Researcher: The site on this target, a bacterial ATP synthase F1 complex delta/epsilon subunit N-terminal domain-containing protein, is mostly beta strand, with charged and nonpolar side chains close together. How can an antibody Fv cover such a surface while satisfying the polar groups it buries?

The target is: MGMKVKIVSPSKKIFEGEAVSLLVNTEVGETEILEKHAKLMAIIKGKIKIKEQNGNENIFELKDKKGLIQVDNQEITIFVM

The starting Fv is: VH: QVQLQQSDAELVKPGASVKISCKASGYEYTYPSMHWVKQKPEQGLEWIGYINIYDGDTKYNEKFKGKATLTADKSSSTAYMQLNSLTSEDSAVYFCKMNNLDYWGQGTTLTVSS VL: DIVMTQSQKFMSTSLGNRVSVTCKASQNVRNAVAWFQQKPGQSPKTLIYSAKSRASGVPDRFTGSGSGTDFTLTINNVQSEDLAEYFCQQKYSQVQTFGGGTKLEIK

Modeller: The structures and binding changes discussed here are all computed, and none is measured. Numbering is sequential along each chain, and binder residues are marked VH or VL. Each trial modifies the current lead, the best design so far.

Researcher: What about VH Tyr29 to Asp, VH Leu101 to Tyr and VL Tyr92 to Gln together?

Modeller: VH Tyr29 touches target Ile14, Lys65 and Val80, hydrogen bonding to Lys65 and the Glu61 backbone. VH Leu101 grazes the target, and VL Tyr92 rests on target Gln53. The combination is predicted to be harmless but is not kept. VH Asp29 forms a salt bridge with target Lys63, VH Tyr101 meets target Phe15, and VL Gln92 makes little contact. Gains and losses may cancel.

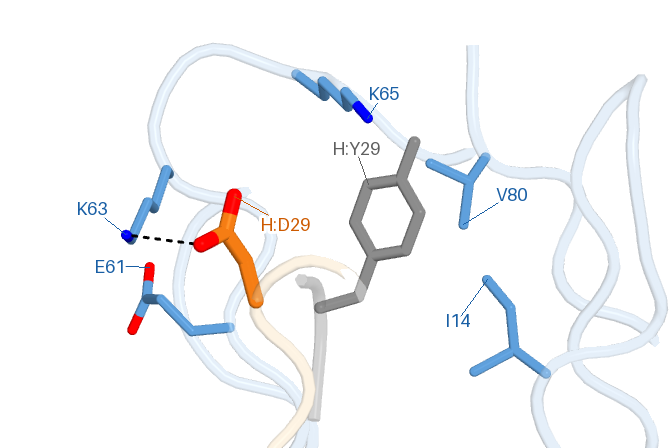
VH Tyr29 (gray) to Asp (orange), with target Ile14, Glu61, Lys63, Lys65 and Val80 in blue. Throughout, dashed lines are the polar contacts of just the one model drawn; a bond that most other predictions lack is treated as absent in the text.

Researcher: And VL Ala32 to Tyr, where alanine has no stable contact?

Modeller: The predicted effect is neutral, so alanine stays. The ring reaches target Glu18 and Gln53, but VH Ser33 loses a hydrogen bond to the target Glu57 backbone, perhaps offsetting that.

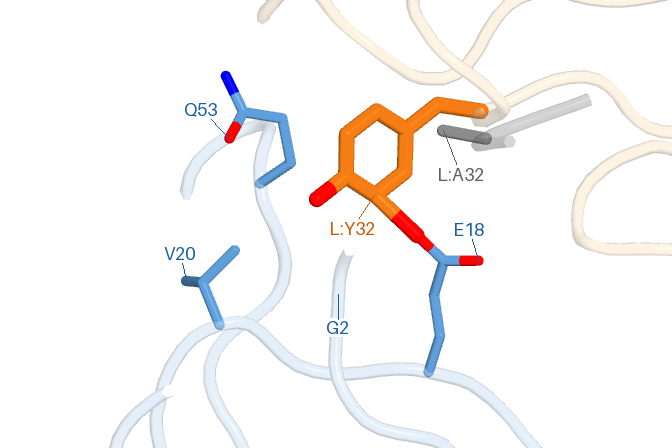
VL Ala32 to Tyr near target Glu18 and Gln53, with the old binder overlaid on the new pose.

Researcher: VH Thr30 lies against target Phe60. What does VH Thr30 to Tyr do?

Modeller: It is predicted to bind about equally well and is set aside. Tyrosine covers target Asn58 as well as Phe60, and hydrogen bonds appear elsewhere, so the contacts leave the lack of benefit unexplained.

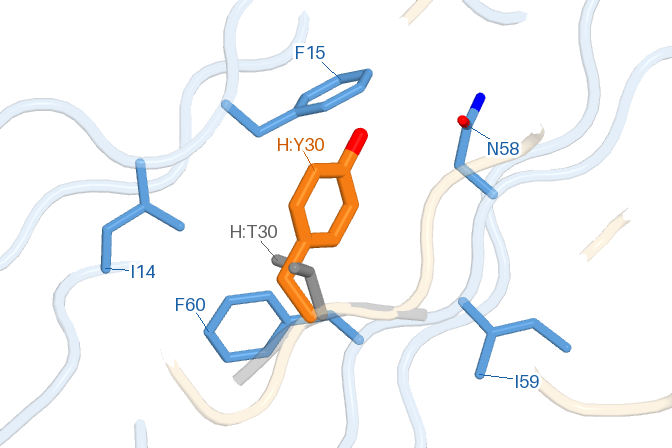
VH Thr30 to Tyr beside target Asn58 and Phe60.

Researcher: What about VL Arg30 to Met? The arginine touches target Met1 and hydrogen bonds to its backbone.

Modeller: Predicted binding is essentially unchanged, and arginine stays. Methionine keeps the packing without the hydrogen bond, suggesting that this bond is worth little.

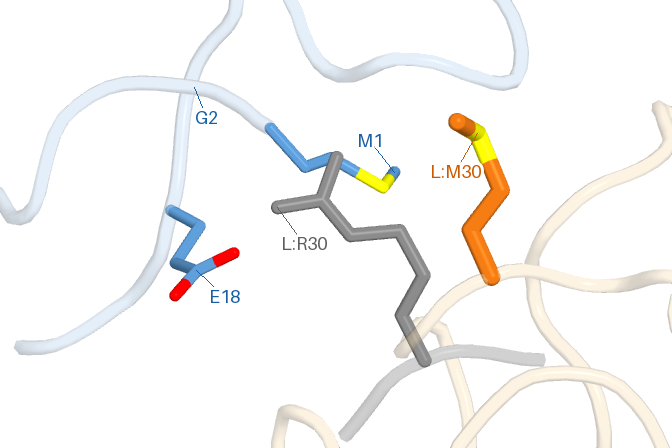
VL Arg30 to Met with target Met1, Gly2 and Glu18.

Researcher: Suppose VH Tyr29 to Asn accompanies VH Thr30 to Phe, changing the CDR-H1 residues that meet target Ile14, Phe60, Glu61, Lys65 and Val80.

Modeller: That pair is predicted to be helpful and becomes the current lead. VH Asn29 retains the backbone bond to target Glu61 and touches target Lys63. VH Phe30 spreads across target Ile14, Phe15, Asn58 and Phe60. Burying a ring in this largely nonpolar patch is a plausible reason, though neither mutation is isolated.

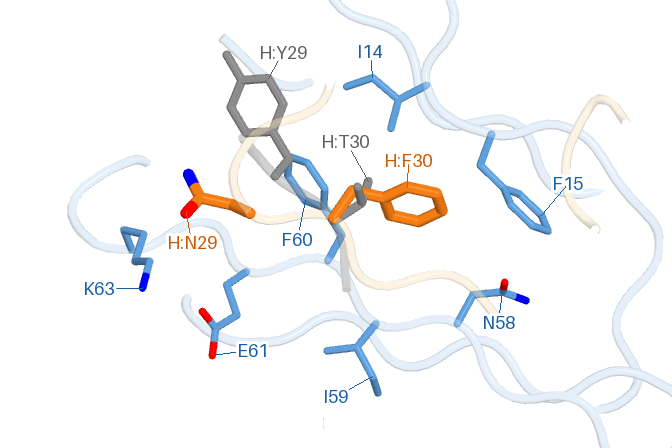
VH Tyr29 to Asn and VH Thr30 to Phe, with target Ile14, Phe15, Phe60 and Glu61.

Researcher: How about VH Asn99 to Lys, VH Asn100 to Leu and VL Arg30 to Asn?

Modeller: Beforehand, VH Asn99 hydrogen bonds to target Glu52, VH Asn100 touches target Phe15, and VL Arg30 touches target Met1. The predicted effect is negative, and all three are dropped. The complex cannot be placed reliably, so there are no trustworthy new contacts to explain why.

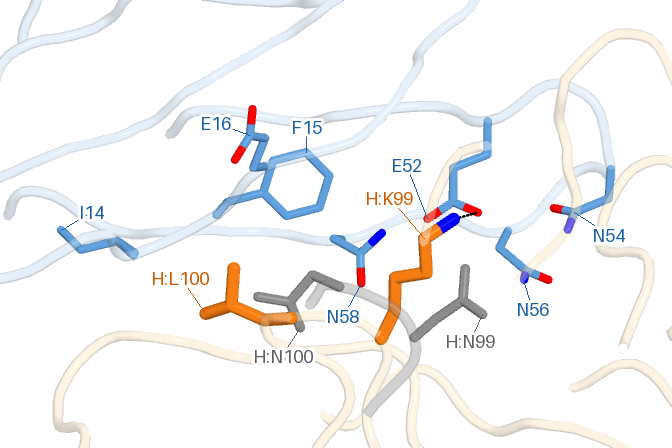
VH Asn99 to Lys and VH Asn100 to Leu, with target Phe15 and Glu52.

Researcher: What about VH Tyr27 to Ala, VH Phe30 to Tyr and VH Tyr54 to Gln?

Modeller: VH Tyr27 contacts target Ile14 and the Lys13 backbone, and VH Phe30 covers its nonpolar patch. VH Tyr54 lies across target Lys47, Ile59 and Glu61, hydrogen bonding to the glutamate. The variant is predicted to bind worse and is discarded. VH Ala27 loses steady contact, VH Tyr30 hydrogen bonds to target Asn58 but leaves Ile14 and Phe15, and VH Gln54 keeps only target Ile59. Reduced aromatic packing probably matters, but the blame cannot be divided.

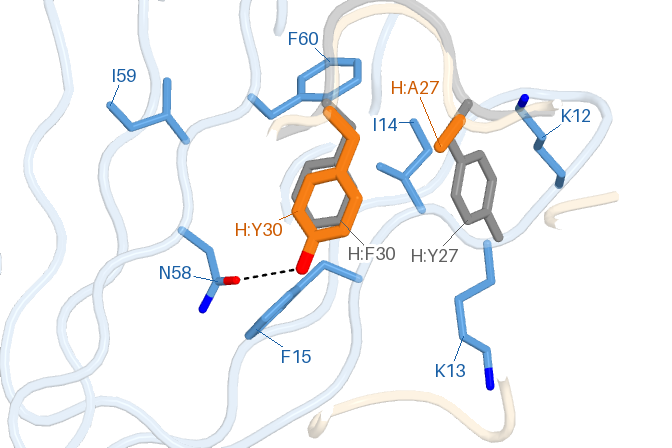
VH Tyr27 to Ala and VH Phe30 to Tyr, with target Lys13, Ile14, Asn58 and Phe60.

Researcher: And VL Tyr92 to Arg, replacing the ring on target Gln53?

Modeller: It is predicted to be harmless, though it is not adopted. Arginine only brushes target Gln53 and Asn54, while VH Ser33 gains a backbone bond to target Glu57. The ring seems dispensable.

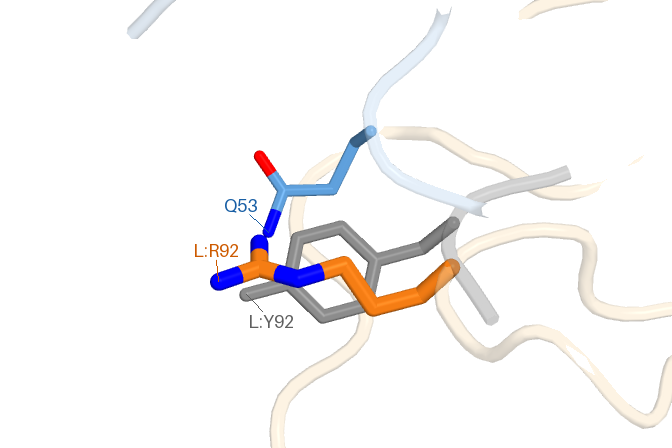
VL Tyr92 to Arg beside target Gln53.

Researcher: In CDR-H3, VH Leu101 leans on target Glu16. What follows from VH Leu101 to Pro?

Modeller: The predicted effect is positive, and proline joins the current lead. It only skims target Ile14, Phe15 and Glu16, but neighbouring VH Asn100 gains contact with target Gly17 and a hydrogen bond to target Glu52. Proline restricts the backbone and may hold the loop in a useful shape.

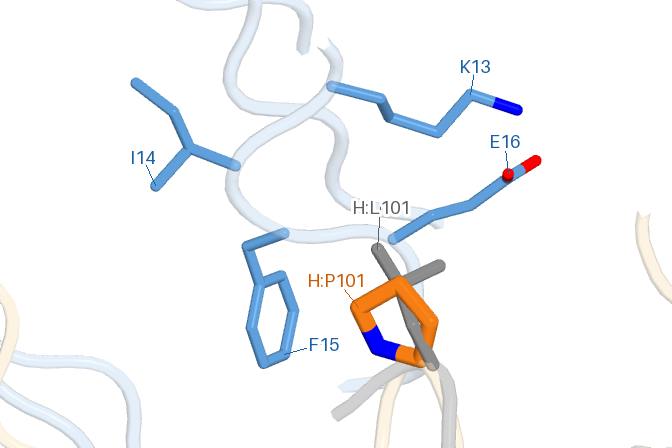
VH Leu101 to Pro with target Ile14, Phe15 and Glu16.

Researcher: What about VH Tyr54 to Asp alone, where the ring spans target Lys47, Ile59 and Glu61?

Modeller: That is predicted to be harmful, so tyrosine stays. Aspartate packs against only target Ile59 and puts a negative charge near target Glu61. Repulsion probably compounds the lost packing and hydrogen bond.

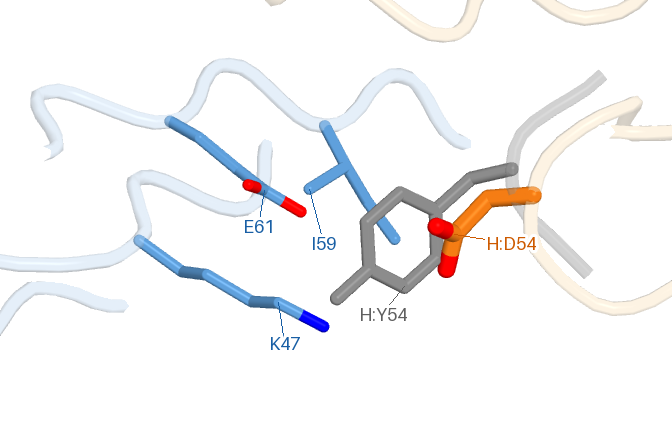
VH Tyr54 to Asp with target Lys47, Ile59 and Glu61.

Researcher: VL Ala32 still lacks a stable contact. How does VL Ala32 to Tyr fare in the current lead?

Modeller: Here it is predicted to bind better and is carried forward. The ring meets target Gln53, and VH Asn100 and VL Ser50 gain hydrogen bonds to target Glu18. Some contacts go, including that of VH Phe30 with target Ile14. Given the earlier neutral result, the benefit may depend on the surrounding interface.

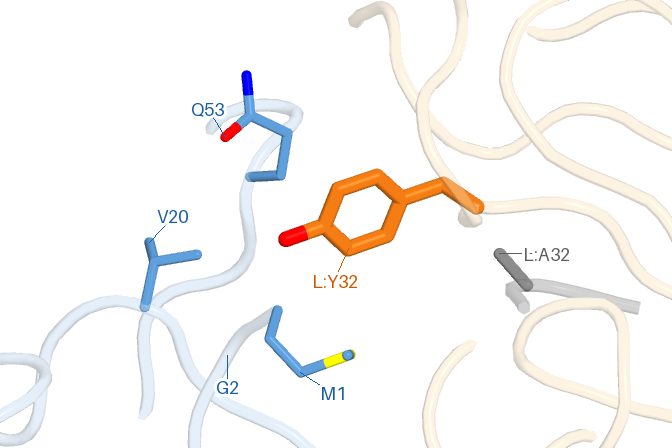
VL Ala32 to Tyr with target Met1, Val20 and Gln53.

Researcher: What about VH Asn29 to Tyr, VH Asn52 to Gln and VL Gln94 to Val?

Modeller: VH Asn29 contacts target Glu61 and Lys63, while VH Asn52 and VL Gln94 scarcely reach target Glu57 and Asn54, respectively. The set is predicted to be helpful, and all three are kept. VH Tyr29 and VL Val94 have much the same contacts as their predecessors. VH Gln52 hydrogen bonds to the target Glu57 backbone and touches target Ile59, and VH Tyr31 and VH Tyr50 gain hydrogen bonds. Glutamine's extra reach may contribute, but this trial cannot separate the mutations.

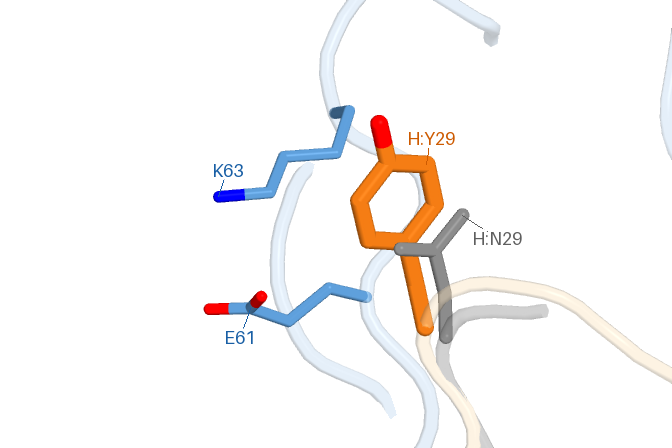
VH Asn29 to Tyr beside target Glu61 and Lys63.

Researcher: VH Tyr27 rests on target Lys12 and Ile14 and hydrogen bonds to that strand's backbone. What does VH Tyr27 to Trp do?

Modeller: Its predicted effect is neutral, and tyrosine remains. Tryptophan gives up those bonds and lies against target Ile14 and Phe60, possibly compensating through nonpolar contact.

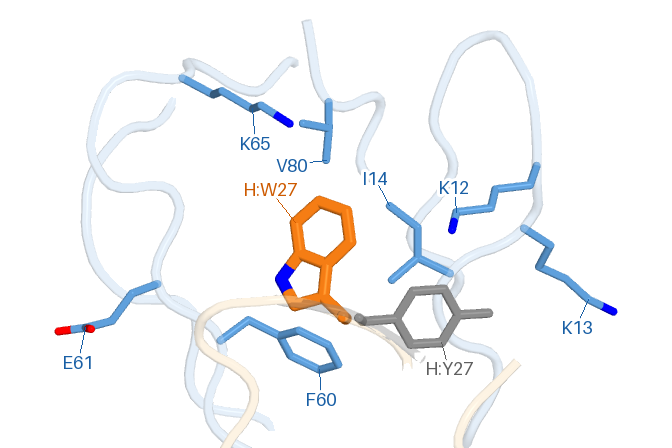
VH Tyr27 to Trp with target Lys12, Lys13, Ile14 and Phe60.

Researcher: And VL Tyr32 to Ala, taking the ring back off target Gln53?

Modeller: The reversal is predicted to be harmless, although the current lead keeps tyrosine. Alanine makes no lasting contact, so the ring's own packing appears to contribute little by now.

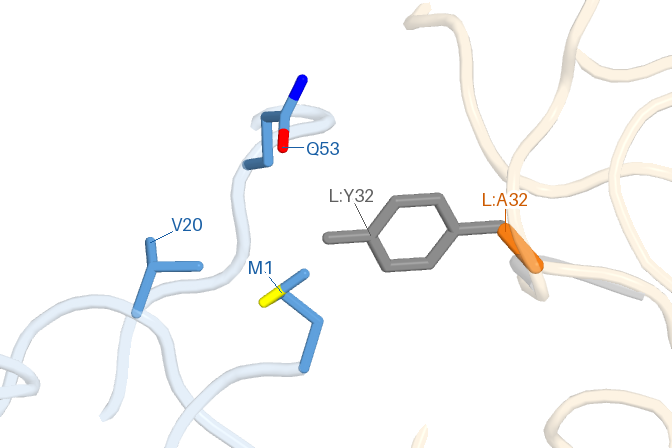
VL Tyr32 to Ala with target Met1, Val20 and Gln53.

Researcher: What about VL Tyr49 to Lys, at a framework position now just grazing target Glu18?

Modeller: The design is predicted to bind worse, so the mutation is dropped. Lysine finds no steady partner despite the nearby glutamate. VH Tyr27 loses packing with target Ile14, and VH Tyr31 loses its contacts with target Glu61, which suggests a shift in how the Fv sits.

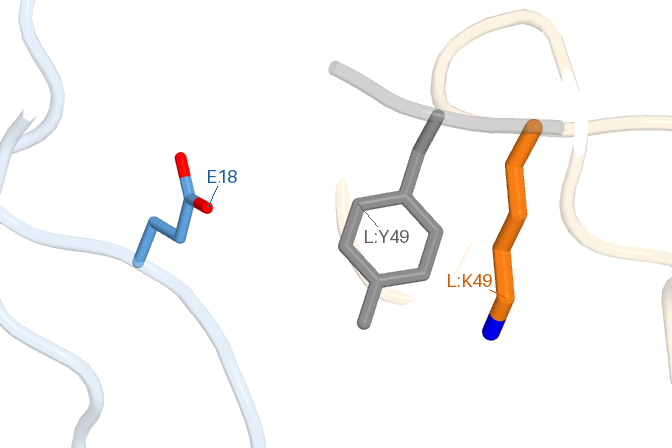
VL Tyr49 to Lys near target Glu18.

Researcher: How do VH Ser33 to Arg and VH Tyr54 to Asn fare together?

Modeller: The serine hydrogen bonds to the target Glu57 backbone, and the tyrosine still spans target Lys47, Ile59 and Glu61. The predicted effect is negative, and neither is kept. VH Arg33 contacts target Asn56 and Asn58 instead, while VH Asn54 retains only target Ile59. Lost backbone bonds, lost ring packing or both could be responsible.

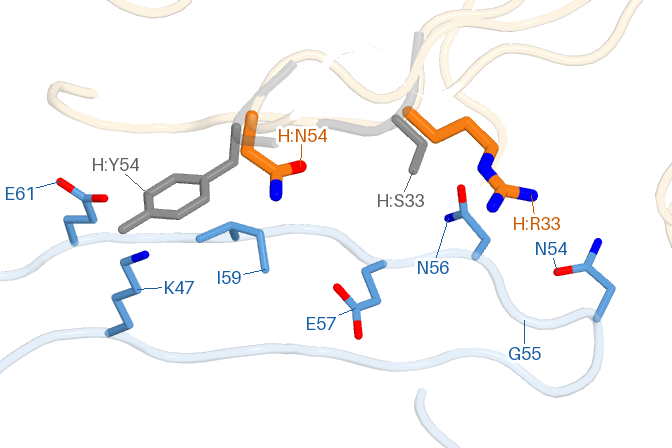
VH Ser33 to Arg and VH Tyr54 to Asn, with target Lys47, Asn56, Glu57, Ile59 and Glu61.

Researcher: And VH Gln52 to Val, where glutamine bonds to the target Glu57 backbone and touches target Ile59?

Modeller: It is predicted to bind far worse, so glutamine stays. Valine touches target Glu57 but loses both interactions. The likely reason is that its short, branched side chain offers neither the reach nor a hydrogen bonding group.

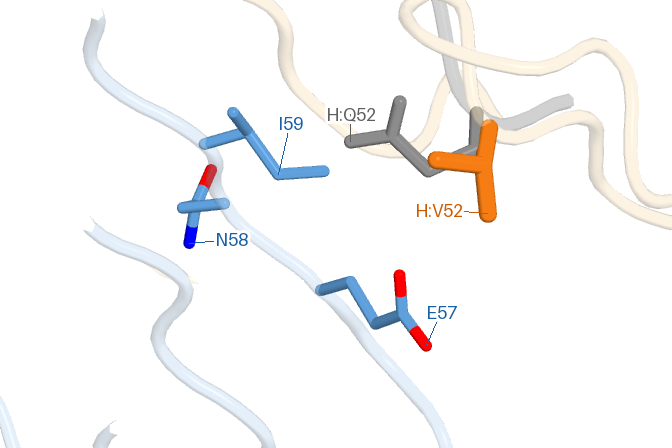
VH Gln52 to Val with target Glu57, Asn58 and Ile59.

Researcher: Which design is best overall?

Modeller: The current lead, which is predicted to bind far better than the start and has a confidently modelled interface. It carries VH Thr30 to Phe, VH Asn52 to Gln, VH Leu101 to Pro, VL Ala32 to Tyr and VL Gln94 to Val.

Its sequence is: VH: QVQLQQSDAELVKPGASVKISCKASGYEYFYPSMHWVKQKPEQGLEWIGYIQIYDGDTKYNEKFKGKATLTADKSSSTAYMQLNSLTSEDSAVYFCKMNNPDYWGQGTTLTVSS VL: DIVMTQSQKFMSTSLGNRVSVTCKASQNVRNYVAWFQQKPGQSPKTLIYSAKSRASGVPDRFTGSGSGTDFTLTINNVQSEDLAEYFCQQKYSVVQTFGGGTKLEIK

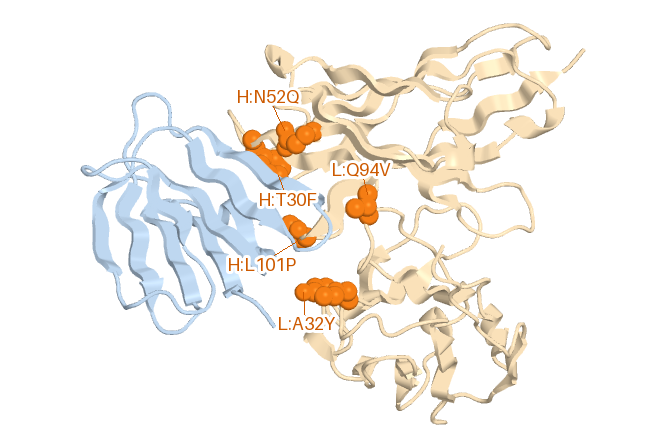
The final complex, with the target pale blue, the binder pale orange and side chains that differ from the start as orange spheres.

Researcher: So what does this target want from a binder?

Modeller: The predictions favor hydrogen bonds along the target backbone from Glu57 to Glu61, supplied by the main chain of VH Tyr29, Tyr31 and Ser33 and by a long polar side chain, VH Gln52. Around these they favor rings, with VH Tyr54 across target Lys47, Ile59 and Glu61 and, less certainly, VH Phe30 against target Phe60. In CDR-H3 they favor VH Pro101 beside the two asparagines. VH position 27 accepts either tyrosine or tryptophan, and VL positions 30, 32 and 92 look fairly tolerant.

They argue against valine at VH 52, an acid at VH 54 beside target Glu61, and lysine at VL 49. Arginine at VH 33 and replacement of the CDR-H3 asparagines also look risky, although that evidence comes only from combined mutations.